Substitutions in a minibinder against a Ruminococcus phosphoesterase

A loop phenylalanine is the landmark of our site on the target, a phosphoesterase from Ruminococcus. The site also takes in neighbouring loop residues, a valine on a strand and a helical stretch with both aromatic and polar side chains. The binder is a 64-residue minibinder with three helices.

Target sequence: MRIIAMSDSHGNAYALKKIFERTKDTGDIFVHLGDGQRELDLMRAEYPSLEIHHVAGNCDYGSVSPNFEVIPCGDTKILITHGHIYGINYGRETLRCTAQNFGCKVALFGHTHCRYEGYEDGVYLMNPGSCSCPRDFNKPSYGFVDITPNGIITNIVDLD

Starting binder: QTMAERLREEFERLIKEVEERYPGDHDARDLVSAVRQEQDYAGPNNEKVLKLNIKMMREFMAQR

Modelled complex:
């Protein structure tokens, strides 16, 4: 099972379209980690057959999306959130603890516009970076998570 | 009074305090919505989640 993760598109529908066109035939679940509701709604209309999840970011005013979601993926669960409510700018401990408390082996987050991959106390953590306006001297990016019988693999990919 | 009962009382007290201190603050509203959603998902007596939600609210107020 492959989860495609994108985040912090901040009005850039073209960036989202590039991700969906590249990944529509290989991804099983598509998640947008916040700060991009309007352009994601355009992608929902264009790709009506894809399983698309969205969590509300701090810039997604009026969104009906939740602040977090737990997605069953095979024998595991994945927590998705924008991360702003967990103080992600100052550390990942609160997010990791939340994932553990919900029985999730993976936690996906955004908000910082900076890529991150890590494994902390039994939880894989990933921020795919911003697909539009990264803040970490990297190119715009997205990510994927592979859930296999042999383990969990995270990857972050340059959009360009 | 059980530990869960004490934690639930503190959880509800902190929600009211955040709402009273920061009316109209979008971040405070998002925090309250999130901690309620997490507690509903985990169950009202889940002490680990209660403790985490209490910690999150206290840290929010301390950083203001």
């Amino acid at each position: 099972m492959r989860i495609i993760a994108m985040s912090d598109s901040h009005g850039n529908a073209y960036a989202l379209k590039k991700i969906f066109e590249r990944t529509k035939d290989t991804g099983d679940i598509f998640v947008h980690l916040g700060d991009g509701q309007r352009e994601l709604d355009l992608m929902r209309a264009e790709y009506p057959s894809l399983e698309i999840h969205h969590v509300a970011g701090n810039c997604d005013y009026g969104s009906v999306s939740p602040n977090f979601e737990v997605i069953p993926c095979g024998d595991t669960k994945i927590l998705i959130t924008h991360g702003h409510i967990y103080g992600i700018n100052y550390g990942r401990e609160t997010l990791r603890c939340t994932a553990q408390n919900f029985g999730c082996k993976v936690a996906l987050f955004g908000h910082t516009h900076c890529r991150y991959e890590g494994y902390e106390d039994g939880v894989y953590l990933m921020n795919p970076g911003s697909c539009s306006c990264p803040r970490d001297f990297n190119k715009p990016s997205y990510g994927f998570v592979d859930i296999t019988p042999n383990g969990i693999i995270t990857n972050i990919v340059d959009l360009d | 009074q059980t530990m869960a009962e004490r934690l639930r009382e503190e959880f509800e007290r902190l929600i009211k305090e955040v709402e009273e201190r920061y009316p109209g603050d979008h971040d405070a509203r998002d925090l309250v919505s999130a901690v309620r959603q997490e507690q509903d998902y985990a169950g009202p007596n889940n002490e680990k989640v209660l403790k985490l939600n209490i910690k999150m609210m206290r840290e929010f107020m301390a950083q203001r």

All structures here are predicted, and every effect on binding is a computational judgement of the modelled interface, with nothing measured. Substitutions are always in the binder, and each trial is compared with the parent sequence, the best design up to that point. The first parent is the starting binder, which the prediction cannot place reliably on the target.

Trial 1 introduces A42K in helix 2 and K48W in helix 3, and predicted binding deteriorates. One adds a positive charge and the other trades a charge for a large ring. Neither parent nor variant docks convincingly, so there are no dependable contacts to explain the difference.

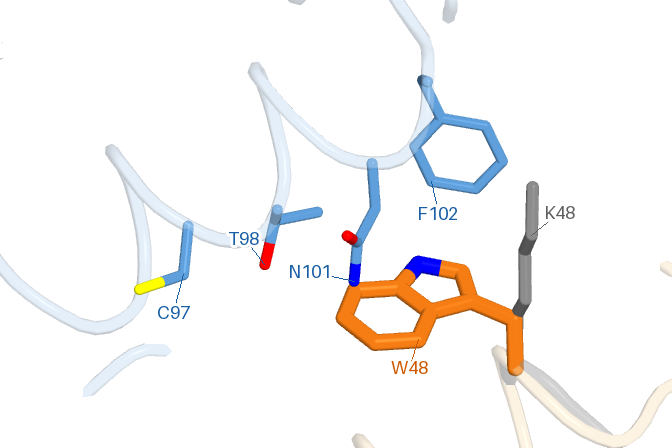
K48W near target C97, T98, N101 and F102, with the old binder laid onto the new pose, the old side chain gray, the new one orange and target residues blue. Dashes in these pictures mark polar contacts in a single prediction; the description keeps to bonds found in a majority of the models.

In trial 2, E38A with Q63R makes the predicted interaction much stronger. The binder now takes up a definite position: A38, in helix 2, sits against target F68 and F102, and R63, in helix 3, lies on target Y90. A methyl group plausibly suits that aromatic patch better than a carboxylate, and arginine's flat end can rest on a ring, though this trial cannot divide the credit. Both substitutions enter the parent sequence.

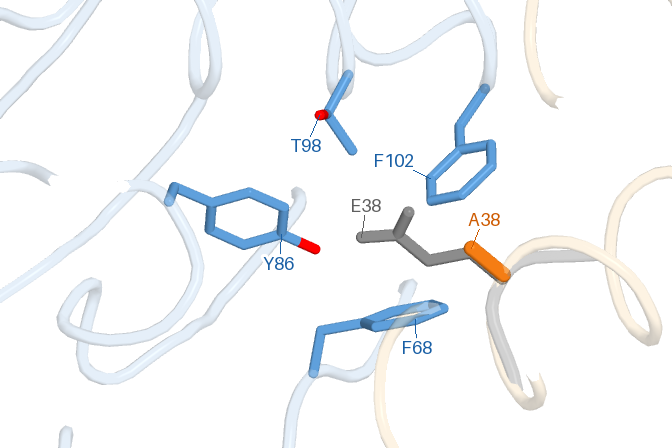
E38A with target F68, Y86, T98 and F102.

Trial 3 combines A34V and K48S, which appear detrimental to predicted binding. In helix 2, valine keeps alanine's contacts with target N67 and I85 and reaches Y86, while serine, like lysine, only grazes target N101. Binder D30 picks up target I85, but binder D30 and Q37 lose hydrogen bonds to target N67, and binder H26 leaves target Y61. Those losses may outweigh the added packing, and the parent stays.

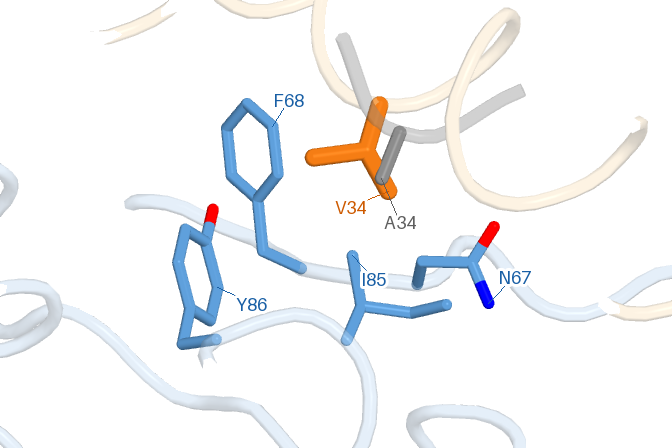
A34V with target N67, F68, I85 and Y86.

For trial 4, S33Y and R63Y, predicted binding deteriorates sharply. In the parent, binder S33 hydrogen-bonds to target N67 and binder R63 rests on target Y90. The variant has no reliable placement. Tyrosine may be too bulky to stand in for serine, or a poor replacement for flexible arginine.

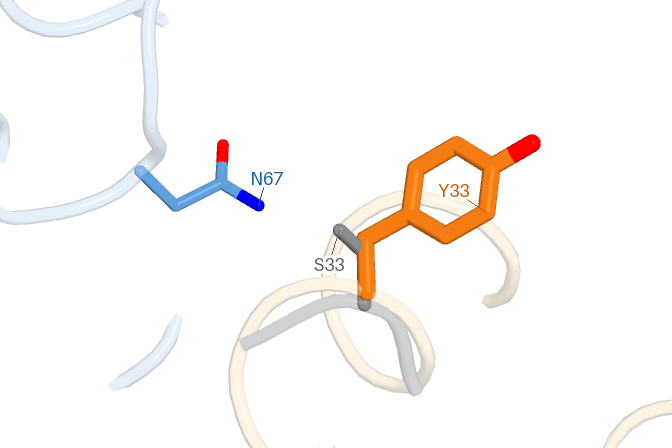
S33Y beside target N67.

In trial 5, E20D with A38E makes the modelled interaction much weaker. Binder position 20, in helix 1, has no persistent target contact with either side chain. The restored glutamate at 38 still meets target F68 and F102, and adds packing and a hydrogen bond with Y86. More contact need not help: burying a carboxylate among rings probably costs more in lost hydration than that bond repays.

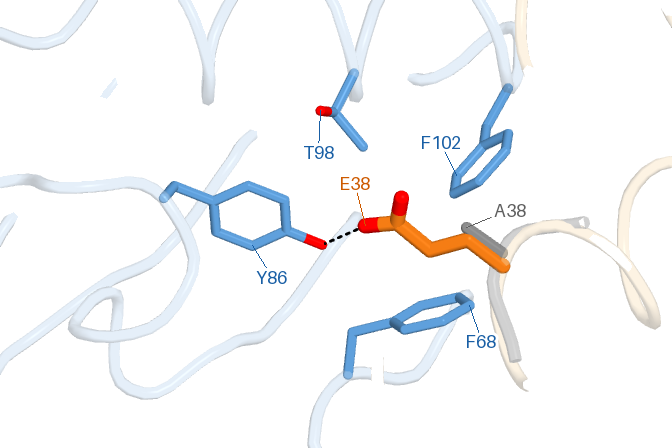
A38E with target F68, Y86, T98 and F102.

Trial 6 pairs A38V with K55D, and they appear strongly detrimental in the prediction. Binder A38 fits against target F68 and F102, while binder K55 just brushes target E93 and T94; after the change, the docking is uncertain. Valine may crowd the rings, and aspartate may be repelled by E93. Either could be responsible.

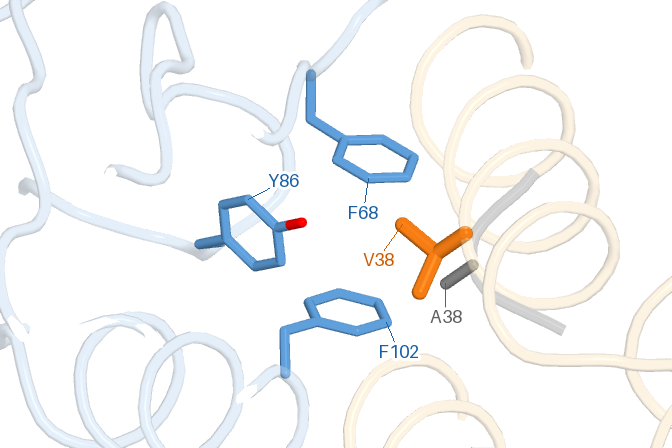
A38V with target F68, Y86 and F102.

With K48Q and M56L in trial 7, computed binding falls steeply. Glutamine grazes target N101 as lysine does, and leucine meets target Y86 and T94 as methionine does, so the contacts do not explain the fall. One possibility is that branched leucine fits less well than flexible methionine at this spot on helix 3.

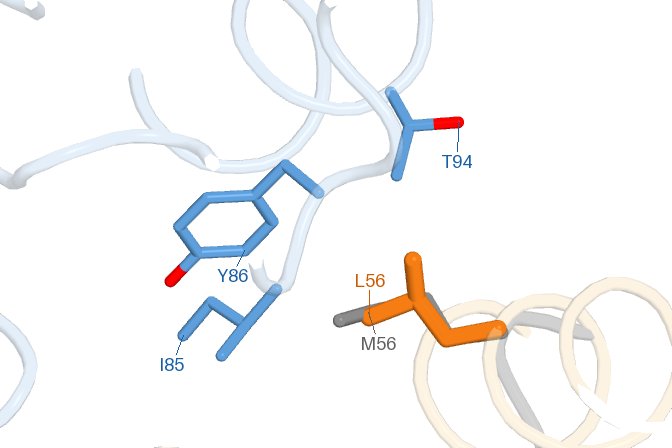
M56L with target I85, Y86 and T94.

In trial 8, Q37F with Y41W makes the predicted interaction far weaker. In the parent, binder Q37 hydrogen-bonds to the backbone of target N67 and F68 and leans on F68, while binder Y41 covers target V70 and F102. Phenylalanine cannot make those hydrogen bonds, and tryptophan needs more room, which may be why the variant finds no dependable position.

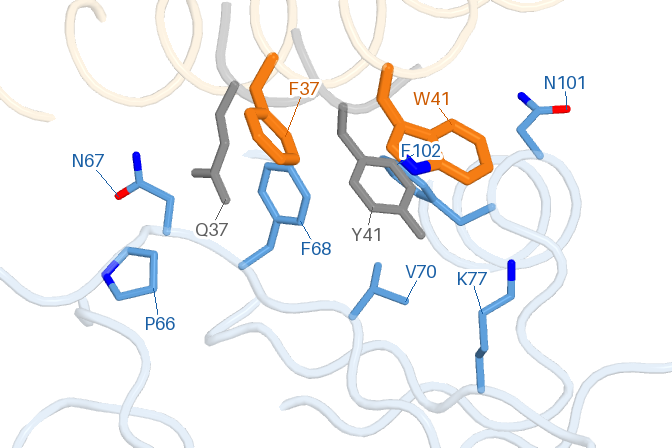
Q37F and Y41W with target N67, F68, V70, K77 and F102.

Trial 9 brings H26D and A38E, which appear very harmful to modelled binding. Binder H26, in helix 2, lies against target Y61, whereas aspartate hardly reaches it. Binder E38 again sits among target F68, Y86 and F102 and hydrogen-bonds to Y86. The lost ring contact and the enclosed charge could both contribute.

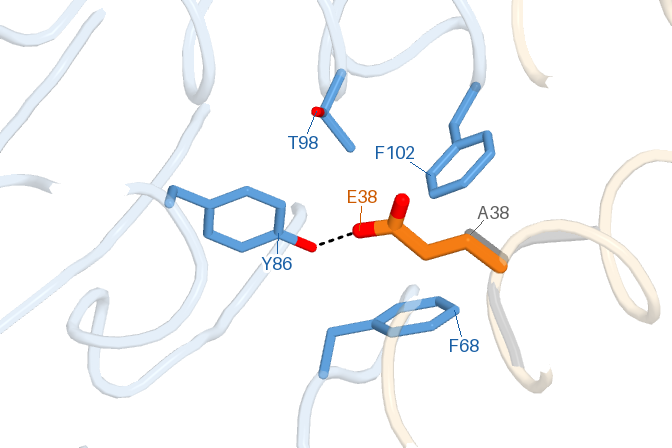
A38E with target F68, Y86, T98 and F102.

For trial 10, H26N and A38E, predicted binding again deteriorates greatly. Neutral asparagine holds target Y61 no better than aspartate, binder E38 makes the same contacts as before, and binder Q37 loses its hydrogen bond to the target N67 backbone. A38E has now accompanied a large loss with three different partners, which makes it the likely common cause.

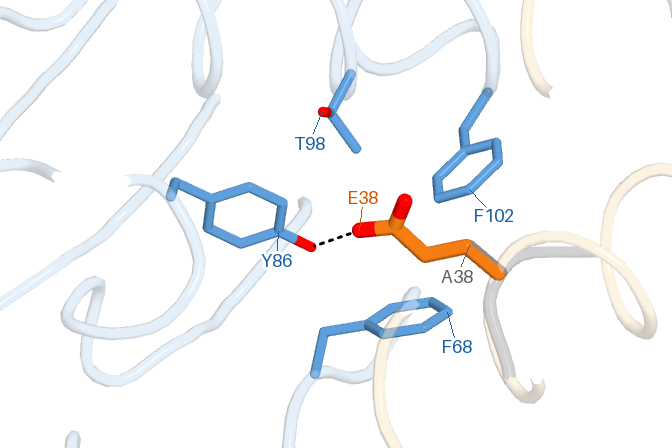
A38E beside target F68, Y86, T98 and F102.

In trial 11, L31R with Y41F makes the computed interaction much weaker. In the parent, binder L31 skims target I85 and binder Y41 lies over target V70 and F102; the variant cannot be placed with confidence. Arginine brings charge to a nonpolar neighbour and may disturb the binder's own packing, so we cannot single out the missing tyrosine hydroxyl.

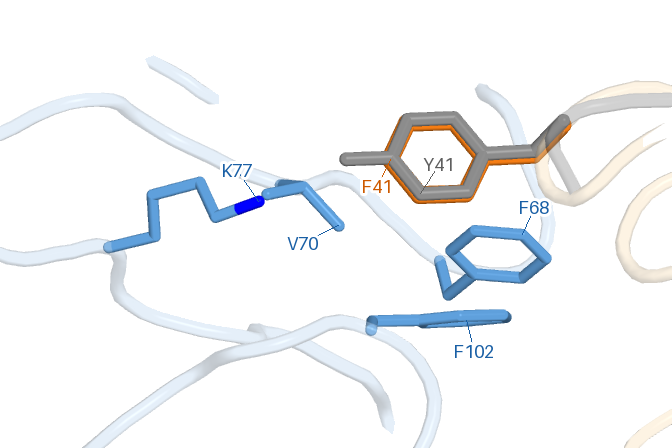
Y41F with target F68, V70, K77 and F102.

Trial 12 tests L52M and E59V, both in helix 3, and they appear severely detrimental to predicted binding. Leucine spans target T94, C97 and T98, but methionine keeps only T98. Valine at 59 also gives up glutamate's faint touch on target T94. Leucine's branched end seems better shaped to cover this part of the target helix.

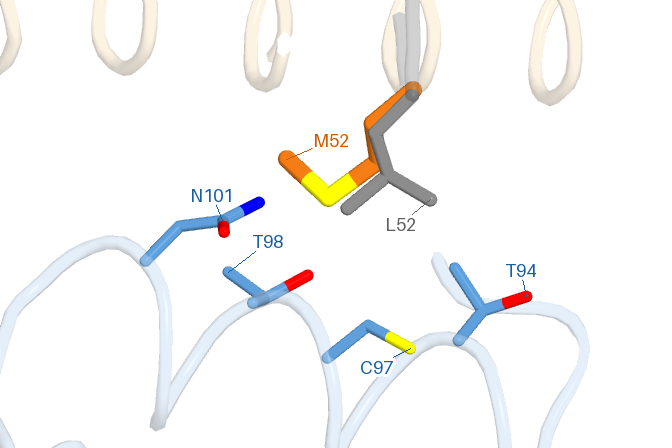
L52M with target T94, C97, T98 and N101.

With F11Q and A34V in trial 13, predicted binding improves. Binder position 11, in helix 1, makes no lasting target contact before or after. Binder V34 extends alanine's packing on target N67 and I85 to F68 and Y86, and binder Y41 gains a hydrogen bond to target K77. Binder D30 now packs on target N67 but loses its hydrogen bonds to N67 and H84, and binder Q37 loses its own to N67. Valine may fill the space better, yet it also featured in the loss in trial 3, so its partner matters; F11Q might act through the binder's fold. Both substitutions are carried forward.

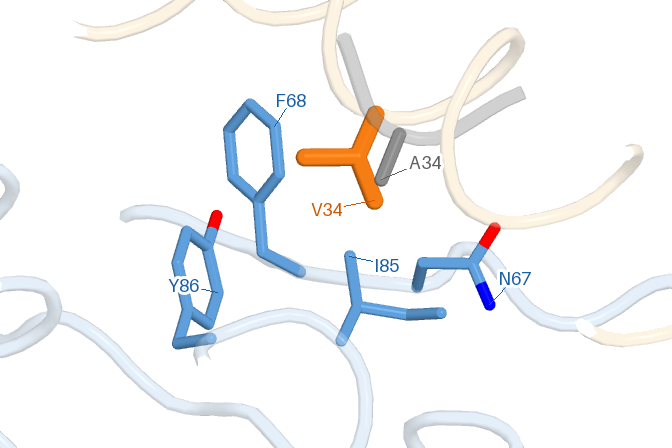
A34V among target N67, F68, I85 and Y86.

In trial 14, M56V with R63N makes the predicted interaction far weaker. In the new parent, binder M56 reaches target I85, Y86 and T94, and binder R63 reaches target Y90. Both replacements are shorter and may fall short of these partners, which would fit the variant's failure to dock reliably.

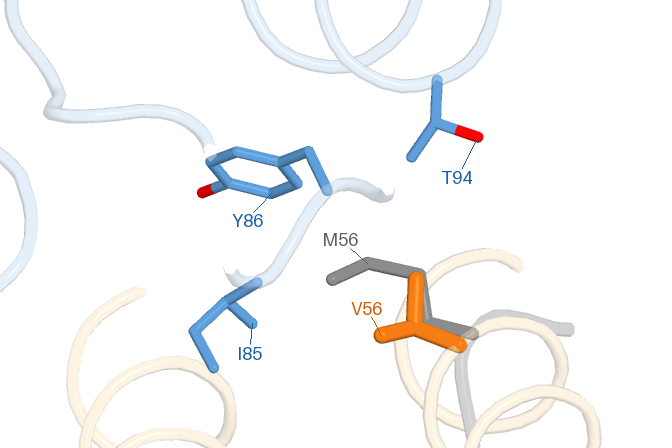
M56V with target I85, Y86 and T94.

Trial 15 makes K48S and V49A in helix 3, and they appear beneficial to modelled binding. Serine now hydrogen-bonds to target N101, which lysine only brushes, and alanine keeps valine's contact with that residue. Binder L31, Y41 and A42 gain packing on target I85, F68 and N101 respectively, though Y41 loses its bond to target K77. Serine makes no such hydrogen bond in trial 3, so a smaller neighbour may let it approach more closely. Both substitutions join the parent sequence.

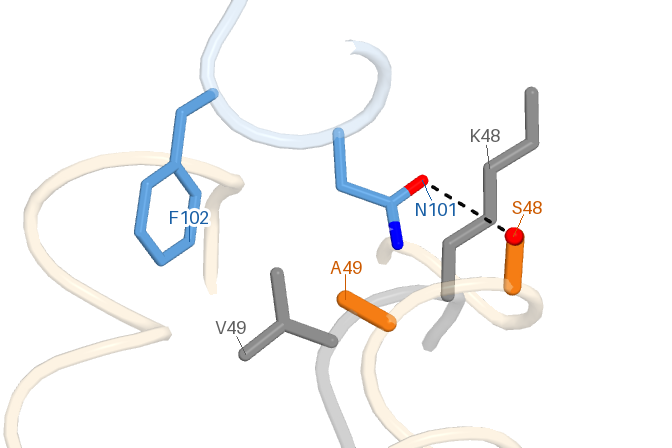
V49A and K48S with target N101 and F102.

For trial 16, T2S and E20D, predicted binding persists essentially unchanged, and the parent is retained. Both are conservative changes, one in the opening loop and one in helix 1, and neither position engages the target consistently. This further suggests that A38E accounts for the loss in trial 5.

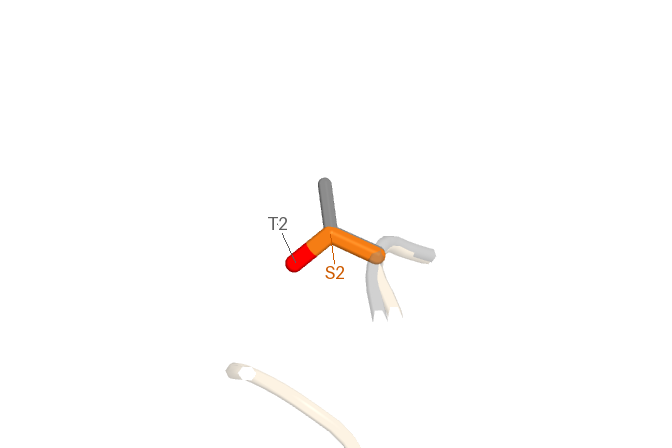
T2S, with no target residue close enough to draw.

In trial 17, Q37F with S48T makes the computed interaction much weaker. In the parent, binder Q37 leans on target F68 and binder S48 hydrogen-bonds to target N101; the variant has no trustworthy placement. Q37F recurs from trial 8, hinting that a rigid ring fits poorly here, but threonine's extra methyl could also crowd N101.

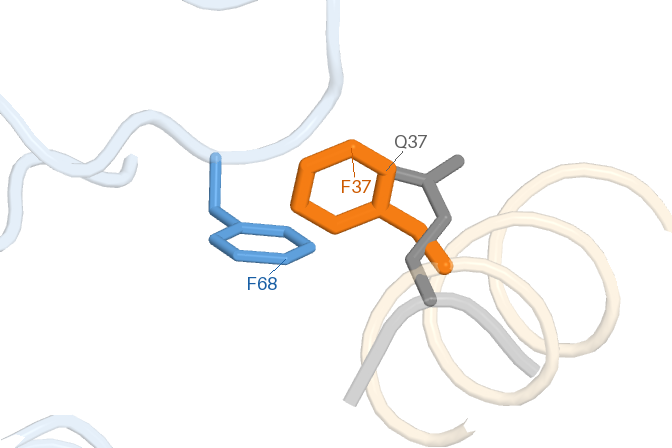
Q37F beside target F68.

Trial 18 combines E20D and D40K, which appear inconsequential for predicted binding, so the parent stays. Neither position has a regular target partner before or after. Even a charge reversal on helix 2 seems tolerable when the side chain stays clear of the target.

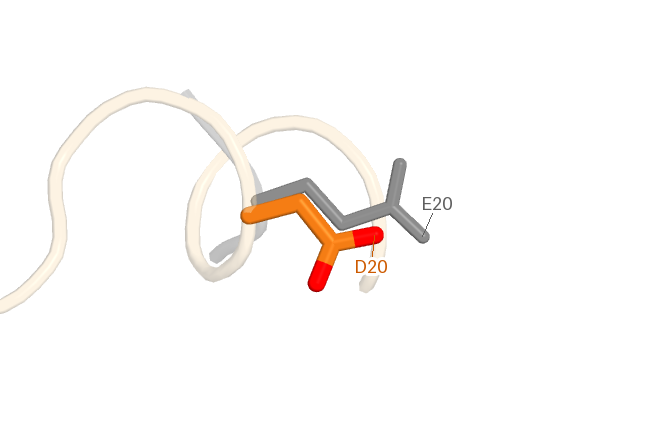
E20D, with no target residue near enough to show.

With V34A and A49V in trial 19, predicted binding deteriorates. Binder A34 keeps target N67 and I85 but loses F68 and Y86, while binder V49 still meets target N101. Binder H26 regains target Y61, and binder D30 trades packing on target N67 for its earlier hydrogen bonds to N67 and H84. Binder L31 and Y41, however, lose target I85 and F68. In this background, nonpolar packing seems worth more than the recovered bonds.

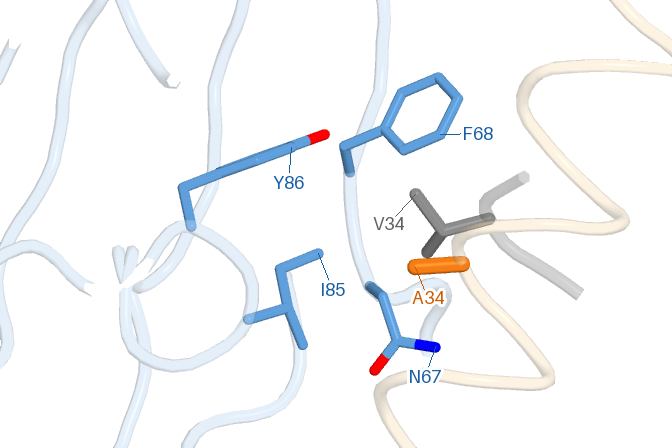
V34A with target N67, F68, I85 and Y86.

The best design overall is the one from trial 15, carrying F11Q, A34V, E38A, K48S, V49A and Q63R. It is predicted to bind far better than the start, with a confidently modelled interface.

Final binder: QTMAERLREEQERLIKEVEERYPGDHDARDLVSVVRQAQDYAGPNNESALKLNIKMMREFMARR

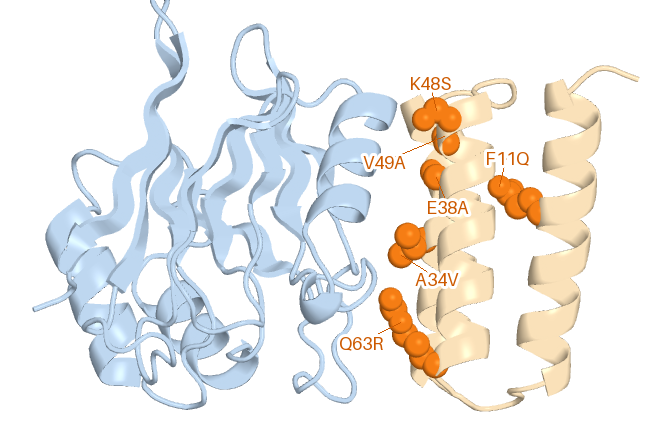
The whole final complex, with the target pale blue, the binder pale orange and side chains that differ from the start as orange spheres.

What does this target want? The predictions favor close, largely nonpolar packing from binder helices 2 and 3. On helix 2, they favor a small, uncharged alanine at 38 against target F102, tyrosine at 41 across target F68, V70 and F102, and glutamine at 37 beside target F68. In the final background, valine suits position 34, among target N67, F68, I85 and Y86. Binder D30, L31 and A42 complete this face.

On helix 3, the predictions favor small side chains facing target N101: a hydrogen-bonding serine at 48 together with alanine at 49. They also favor branched leucine at 52 on target T94, C97 and T98, flexible methionine at 56 on target Y86 and T94, and a long arginine at 63 on target Y90.

The clearest thing to avoid is glutamate at 38, even though it offers a hydrogen bond. The predictions also disfavor variants with new rings at 33 or 37, or with replacements at 41, 52, 56 or the arginine at 63, while tolerating the changes tried at 2, 20 and 40. Because every substitution is tested with a partner, these preferences for single positions remain inferences.